# Side-chain swaps in a minibinder against a UPF0175 family protein

The target was a UPF0175 family protein from Paracidobacterium acidisoli, or possibly one domain of it.

Target sequence: MRIELDLPDDIAQALQSADLPRTAVDAIALEGYRSGKLGRGQVQRLLGFSTPMQVDAFLKEHDVYLNYTMEEYEKDLATLERLRNKEAASTKRSA

Its site combined several helices with a tyrosine-bearing loop, placing charged groups beside nonpolar patches. An 82-residue minibinder met it mainly through the binder's third helix, flanked by the first and fourth.

Starting binder: SNSEEEFKEFLNELVEKHPSVKPLAETIIKMLPSFSEEMLAVLLRILERLVDNYLNKNGGNISDEELKKILKEIIKIMEELQ

The predicted pose of the binder on its target:
């Protein structure tokens, strides 16, 4: 999938990035990891990193892995319970 | 499965850096086939995020005792799901 962004000139100038496409991909990776939609392996592939240590350094540099809260933990536990119930229901639909 | 392979890879990396957690990591590895791809992805997310909390708290480091606590919590969650 390819995406295209139109940035107003004042916003593009404020960012002052020599590599706006890379800056955008970095932001997607950071938010994807922060939200839990991407794992470390997916971030590694998206950003073209050769080693898992580069992912760790990247996340540390941007303070991303610092905010896993009790609320988010409890949400993840609830997701596991929902998946278990869904999968149990699917396997018990035999005639 | 892809999620099972990613989980094993992360656990092996933890054991390489923290040999004392090897028995706990092996226990988790034996449990992985009992879970779906979707469940393994969420379980791995929990593990990664709990480790990240300690790395941030400790300036990029995690102790053997902290890591054992996390792995025991993951095992407890997996047992309750079975």

None of these binders was made or assayed; all structures and binding effects are predictions. Each mutant was compared with the baseline, the best design up to that point.

## Arg45Asn and Glu48Gly

This mutant was predicted to bind about as well as the baseline and was not kept. On helix 3, Asn45 gave up arginine's salt bridge to target Asp76, and Gly48 lost contact with target Arg40. Binder Lys-like charge on Arg49 found a new partner in target Glu72, perhaps compensating.

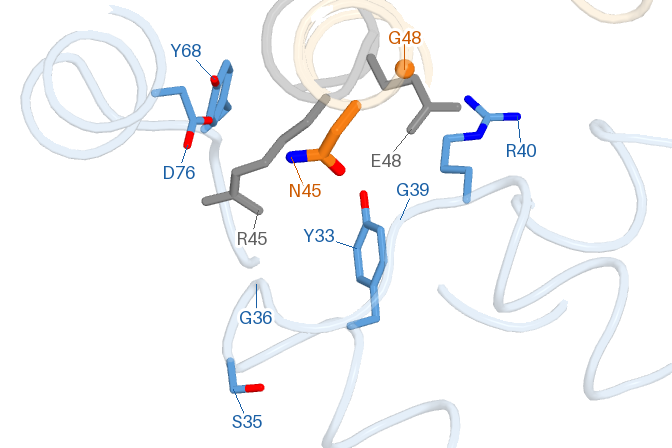
Arg45Asn and Glu48Gly near target Arg40 and Asp76, with old side chains gray, new ones orange and target residues blue. Each close-up shows one of several predicted models, with close polar atoms joined by dashes; a bond that most other predictions lack is treated as absent in the text.

## Arg45Asp and Ile46His

These swaps were predicted to diminish binding greatly. Binder Arg45 had paired with target Asp76, while Ile46 lay against target Tyr73 and Asp76. The mutant could not be placed reliably, but repulsion between aspartates and the loss of nonpolar packing were both plausible causes.

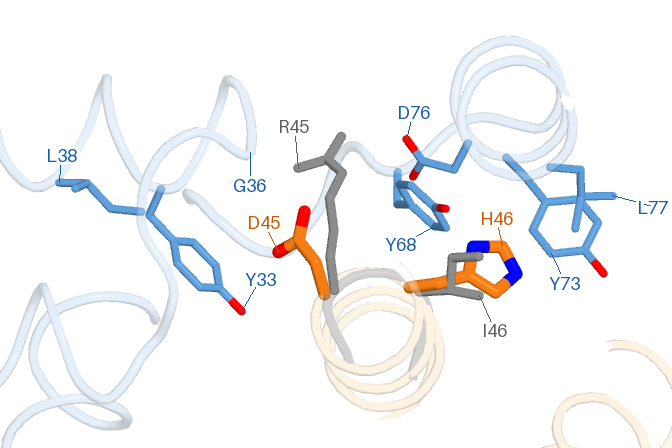
Arg45Asp and Ile46His laid onto the earlier pose, near target Tyr73 and Asp76.

## Glu6Tyr and Arg49Val

The pair was computed to be highly unfavorable. Glu6, on binder helix 1, had formed a salt bridge with target Arg45, and binder Arg49 had reached target Tyr33 and Tyr68. No dependable structure emerged, although tyrosine lacks the charge, and valine the reach, that those contacts used.

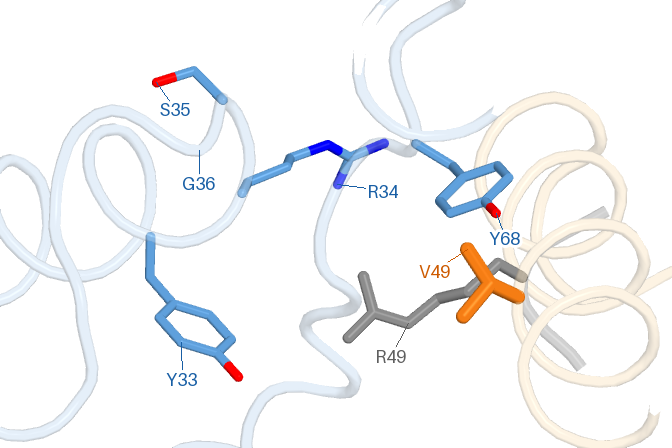
Arg49Val near target Tyr33 and Tyr68.

## Glu13Ile and Arg45Gln

Predicted binding was essentially unchanged, so the baseline stood. Ile13 removed a helix 1 acid from beside target Asp56 and rested on target Pro52. Binder Gln45 replaced the salt bridge to target Asp76 with a hydrogen bond. A gain and a loss may have cancelled.

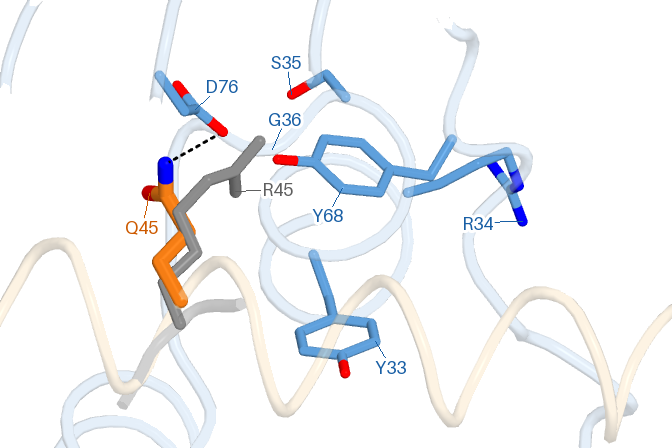
Arg45Gln near target Gly36 and Asp76.

## Arg49Tyr and Leu55Ala

This mutant was predicted to bind worse. Binder Arg49 had hydrogen-bonded to the backbone of target Tyr33, and Leu55, late in helix 3, had covered target Tyr65. A rigid ring and a small methyl group may have been poor substitutes, though the mutant's placement was uncertain.

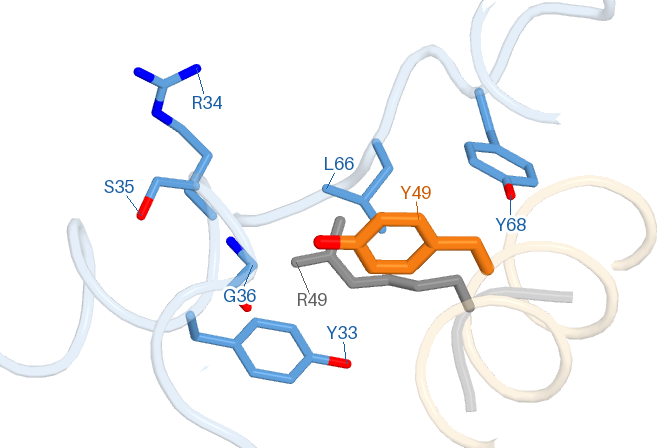
Arg49Tyr near target Tyr33, Leu66 and Tyr68.

## Glu6Asp and Arg49Lys

These swaps were predicted to boost binding, and both entered the baseline. Asp6 kept the salt bridge to target Arg45 and settled against target Gly41. Lys49 left target Tyr33 to lie along Leu66 and Tyr68, taking over the salt bridge to target Asp76 from binder Arg45. Binder Glu9 and Phe10 also gained contacts, suggesting that shorter side chains of unchanged charge let helix 1 sit closer.

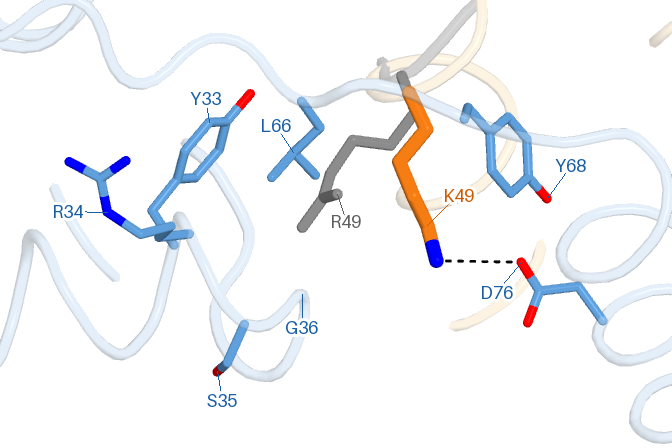
Arg49Lys near target Leu66, Tyr68 and Asp76.

## Asp6Trp and Asp52Val

The combination was expected to hurt binding severely. It removed the acids paired with target Arg45 and Arg40. Asp52, on binder helix 3, had also hydrogen-bonded to target Tyr33 and the Leu66 backbone, a polar setting ill suited to valine. The new contacts could not be modelled with confidence.

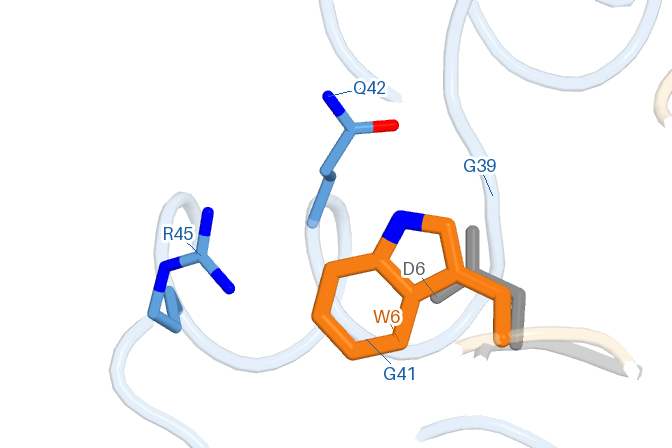
Asp6Trp near target Gly41 and Arg45.

## Lys49Arg and Asn53Ser

This mutant was level with the baseline by the score and was set aside. Arg49 regained the hydrogen bond to the target Tyr33 backbone but lacked lysine's salt bridge. Ser53 only grazed target Tyr68, where asparagine had packed and hydrogen-bonded. The contacts did not explain why these losses cost so little.

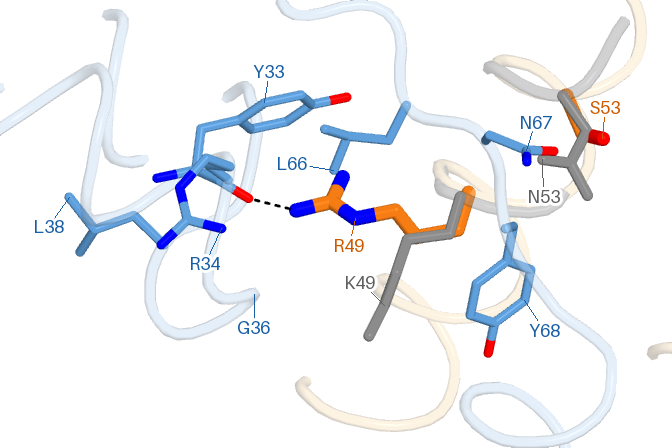
Lys49Arg and Asn53Ser near target Tyr33, Leu66 and Tyr68.

## Glu13Tyr and Asn53His

This mutant was predicted to bind far better and became the baseline. Tyr13 spread across target Pro52 and Met53 and hydrogen-bonded to target Asp56, where glutamate had presented a like charge. His53 exchanged contacts with target Tyr68 for a main-chain hydrogen bond with target Leu66. Relieved repulsion and broader packing offered a likely explanation, although neither swap was tried alone.

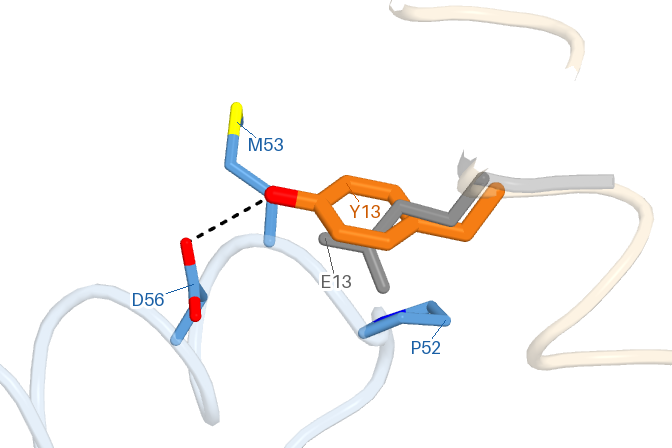
Glu13Tyr near target Pro52, Met53 and Asp56.

## Arg45Phe and Asn56Ser

These swaps were computed to be unfavorable. Phe45 still touched target Leu38 and Gly39 but could not supply arginine's hydrogen bond to the target Gly36 backbone. Ser56, on helix 3, kept a bond to target Asn67 while losing those to the backbone of Tyr65 and Leu66. Either loss could have contributed.

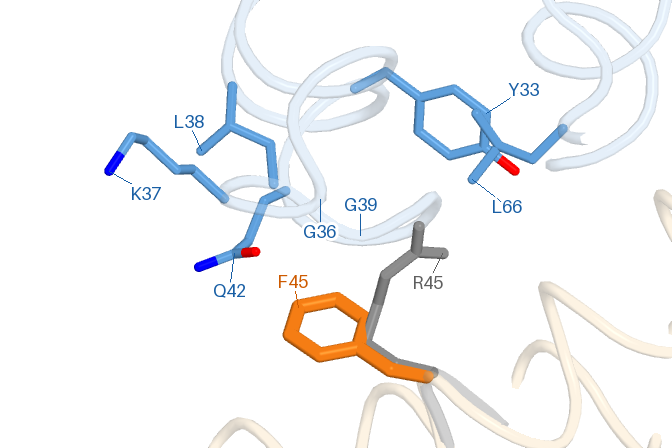
Arg45Phe near target Gly36, Leu38 and Gly39.

## Tyr13Gln and Ile46Gln

The mutant was far inferior by the score. Gln13 preserved the hydrogen bond to target Asp56 but no longer covered Met53. Gln46 abandoned target Tyr73, Asp76 and Leu80 to bond with Tyr68. Hydrogen bonds apparently could not make up for the lost nonpolar packing.

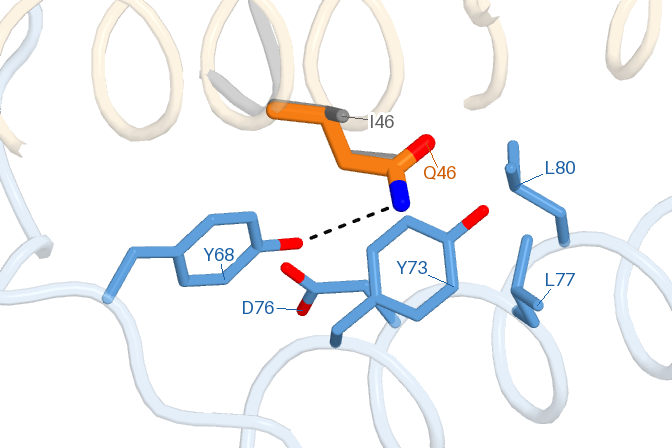
Ile46Gln near target Tyr68, Tyr73 and Leu80.

## His53Asn and Asn56Leu

The pair was expected to help binding, and both swaps were carried forward. The restored Asn53 kept the main-chain bond with target Leu66 and recovered its packing and backbone hydrogen bond at target Tyr68. Leu56 traded asparagine's hydrogen bonds for packing against target Asn67. Together they may have fitted this loop more closely, and the hydrogen bonds from position 56 seemed dispensable.

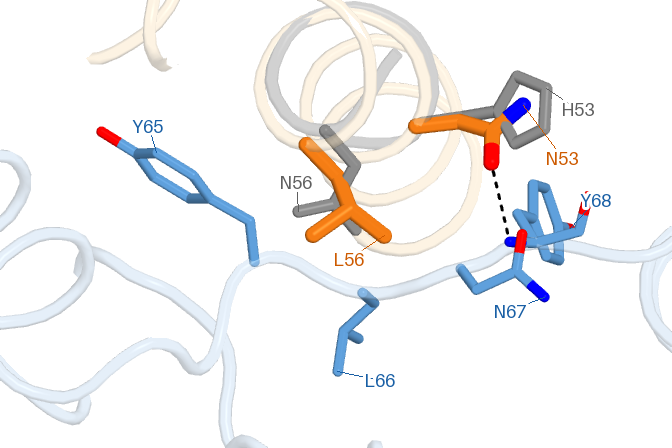
His53Asn and Asn56Leu along target Tyr65, Leu66, Asn67 and Tyr68.

## Tyr13Trp and Lys49Arg

These swaps were computed to be neutral and were not retained. Trp13 covered target Pro52 and Asp56 but not Met53. Arg49 stayed on target Leu66 and Tyr68, while the salt bridge to target Asp76 passed back to binder Arg45, which may have cushioned the change.

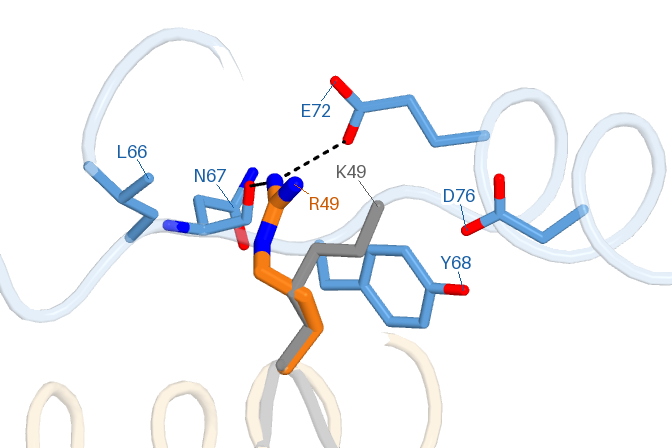
Lys49Arg near target Leu66, Tyr68 and Asp76.

## Asp6Phe and Leu81Glu

This mutant was predicted to bind much worse. Phe6 touched target Gly41 and Gln42 but forfeited the salt bridge to target Arg45. On helix 4, binder Glu81 kept leucine's contacts and paired with target Arg84, yet put a charge against target Leu80 and near the target's own Glu81. Either swap could have been responsible.

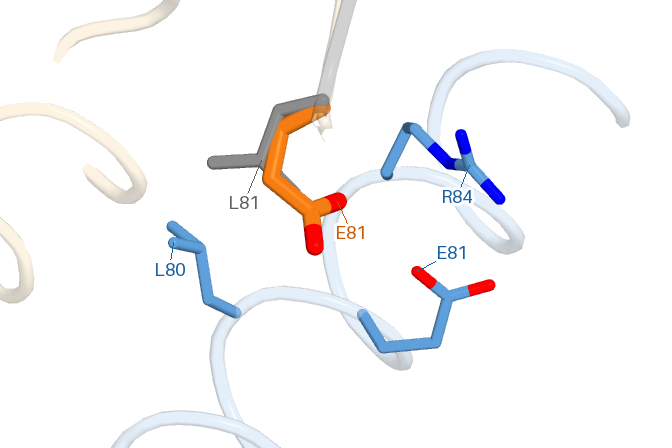
Leu81Glu near target Leu80, Glu81 and Arg84.

## Glu48Asp and Lys49Val

These swaps were predicted to diminish binding sharply. Asp48 lost glutamate's hydrogen bond to the target Arg40 backbone, though it gained a salt bridge to that residue and a bond to target Tyr33. Val49 still met target Leu66 and Tyr68 but could not pair with Asp76. Binder Arg45 took up that pairing, so lost reach may have mattered more than the bridge itself.

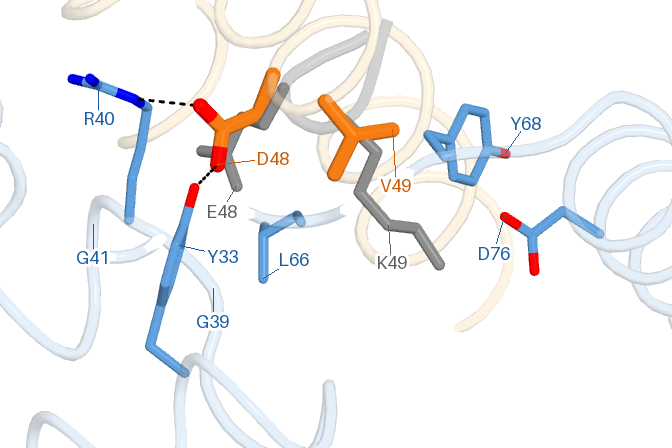
Glu48Asp and Lys49Val near target Tyr33, Arg40, Tyr68 and Asp76.

## Glu9Arg and Asp52Met

The pair was computed to be strongly unfavorable. Glu9, on helix 1, had hydrogen-bonded to target Gln44 and rested on Pro52, while binder Asp52 had linked target Tyr33, Arg40 and Leu66. No trustworthy arrangement was found, but removing both acids probably suited this arginine-bearing surface poorly.

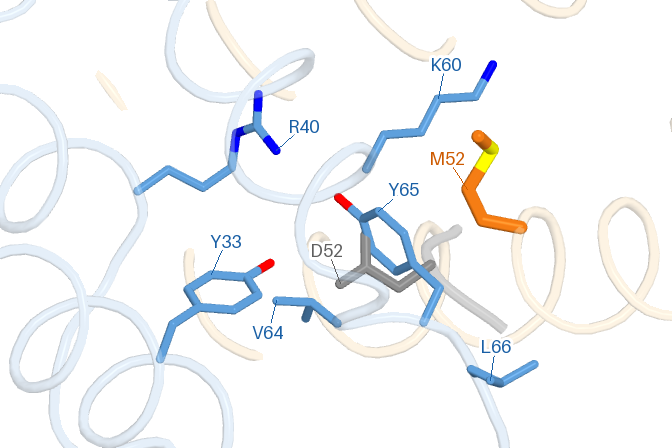
Asp52Met near target Tyr33, Arg40 and Leu66.

## Asp6Tyr and Leu55Val

These swaps were expected to hurt binding greatly. Tyr6 offered target Arg45 a hydrogen bond in place of a salt bridge, and the shorter Val55 lost touch with target Tyr65. Binder Glu9 also left target Gln44 and Pro52, suggesting that helix 1 had shifted.

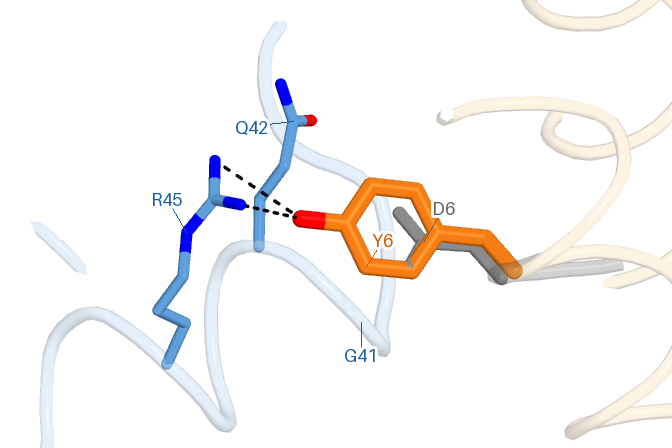
Asp6Tyr near target Gly41, Gln42 and Arg45.

## The final design and the target's preferences

The best design came from the His53Asn and Asn56Leu mutant and differed from the start by Glu6Asp, Glu13Tyr, Arg49Lys and Asn56Leu. It was predicted to bind far better than the starting binder, with a confidently modelled interface.

Final binder: SNSEEDFKEFLNYLVEKHPSVKPLAETIIKMLPSFSEEMLAVLLRILEKLVDNYLLKNGGNISDEELKKILKEIIKIMEELQ

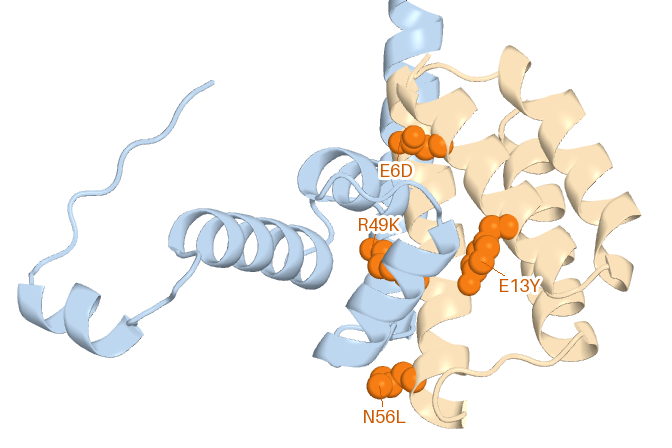
The final complex, with the target pale blue, the binder pale orange and side chains that differ from the start as orange spheres.

Because swaps came in pairs, preferences at single positions remained inferences. Along binder helix 3, the predictions favored nonpolar Ile46 against target Tyr73 and Leu80, Glu48 and Asp52 around target Arg40, and a long, positive side chain at 49, either lysine or arginine. Binder Asn53, Leu55 and Leu56 lined the target loop from Tyr65 to Tyr68. Binder Met39, Val42, Leu43, Ile77 and Leu81 covered the target helix around Leu80, though of these only Leu81 was varied.

On helix 1, the predictions favored an acid at 6 facing target Arg45 and an aromatic ring at 13 over target Pro52. Binder position 45 tolerated neutral amides in the starting design. The changes to avoid, judging from the disfavored mutants, were aromatic rings at 6, aspartate or phenylalanine at 45, polar residues at 46, valine or tyrosine at 49, nonpolar residues at 52, smaller side chains at 55 and an acid at 81.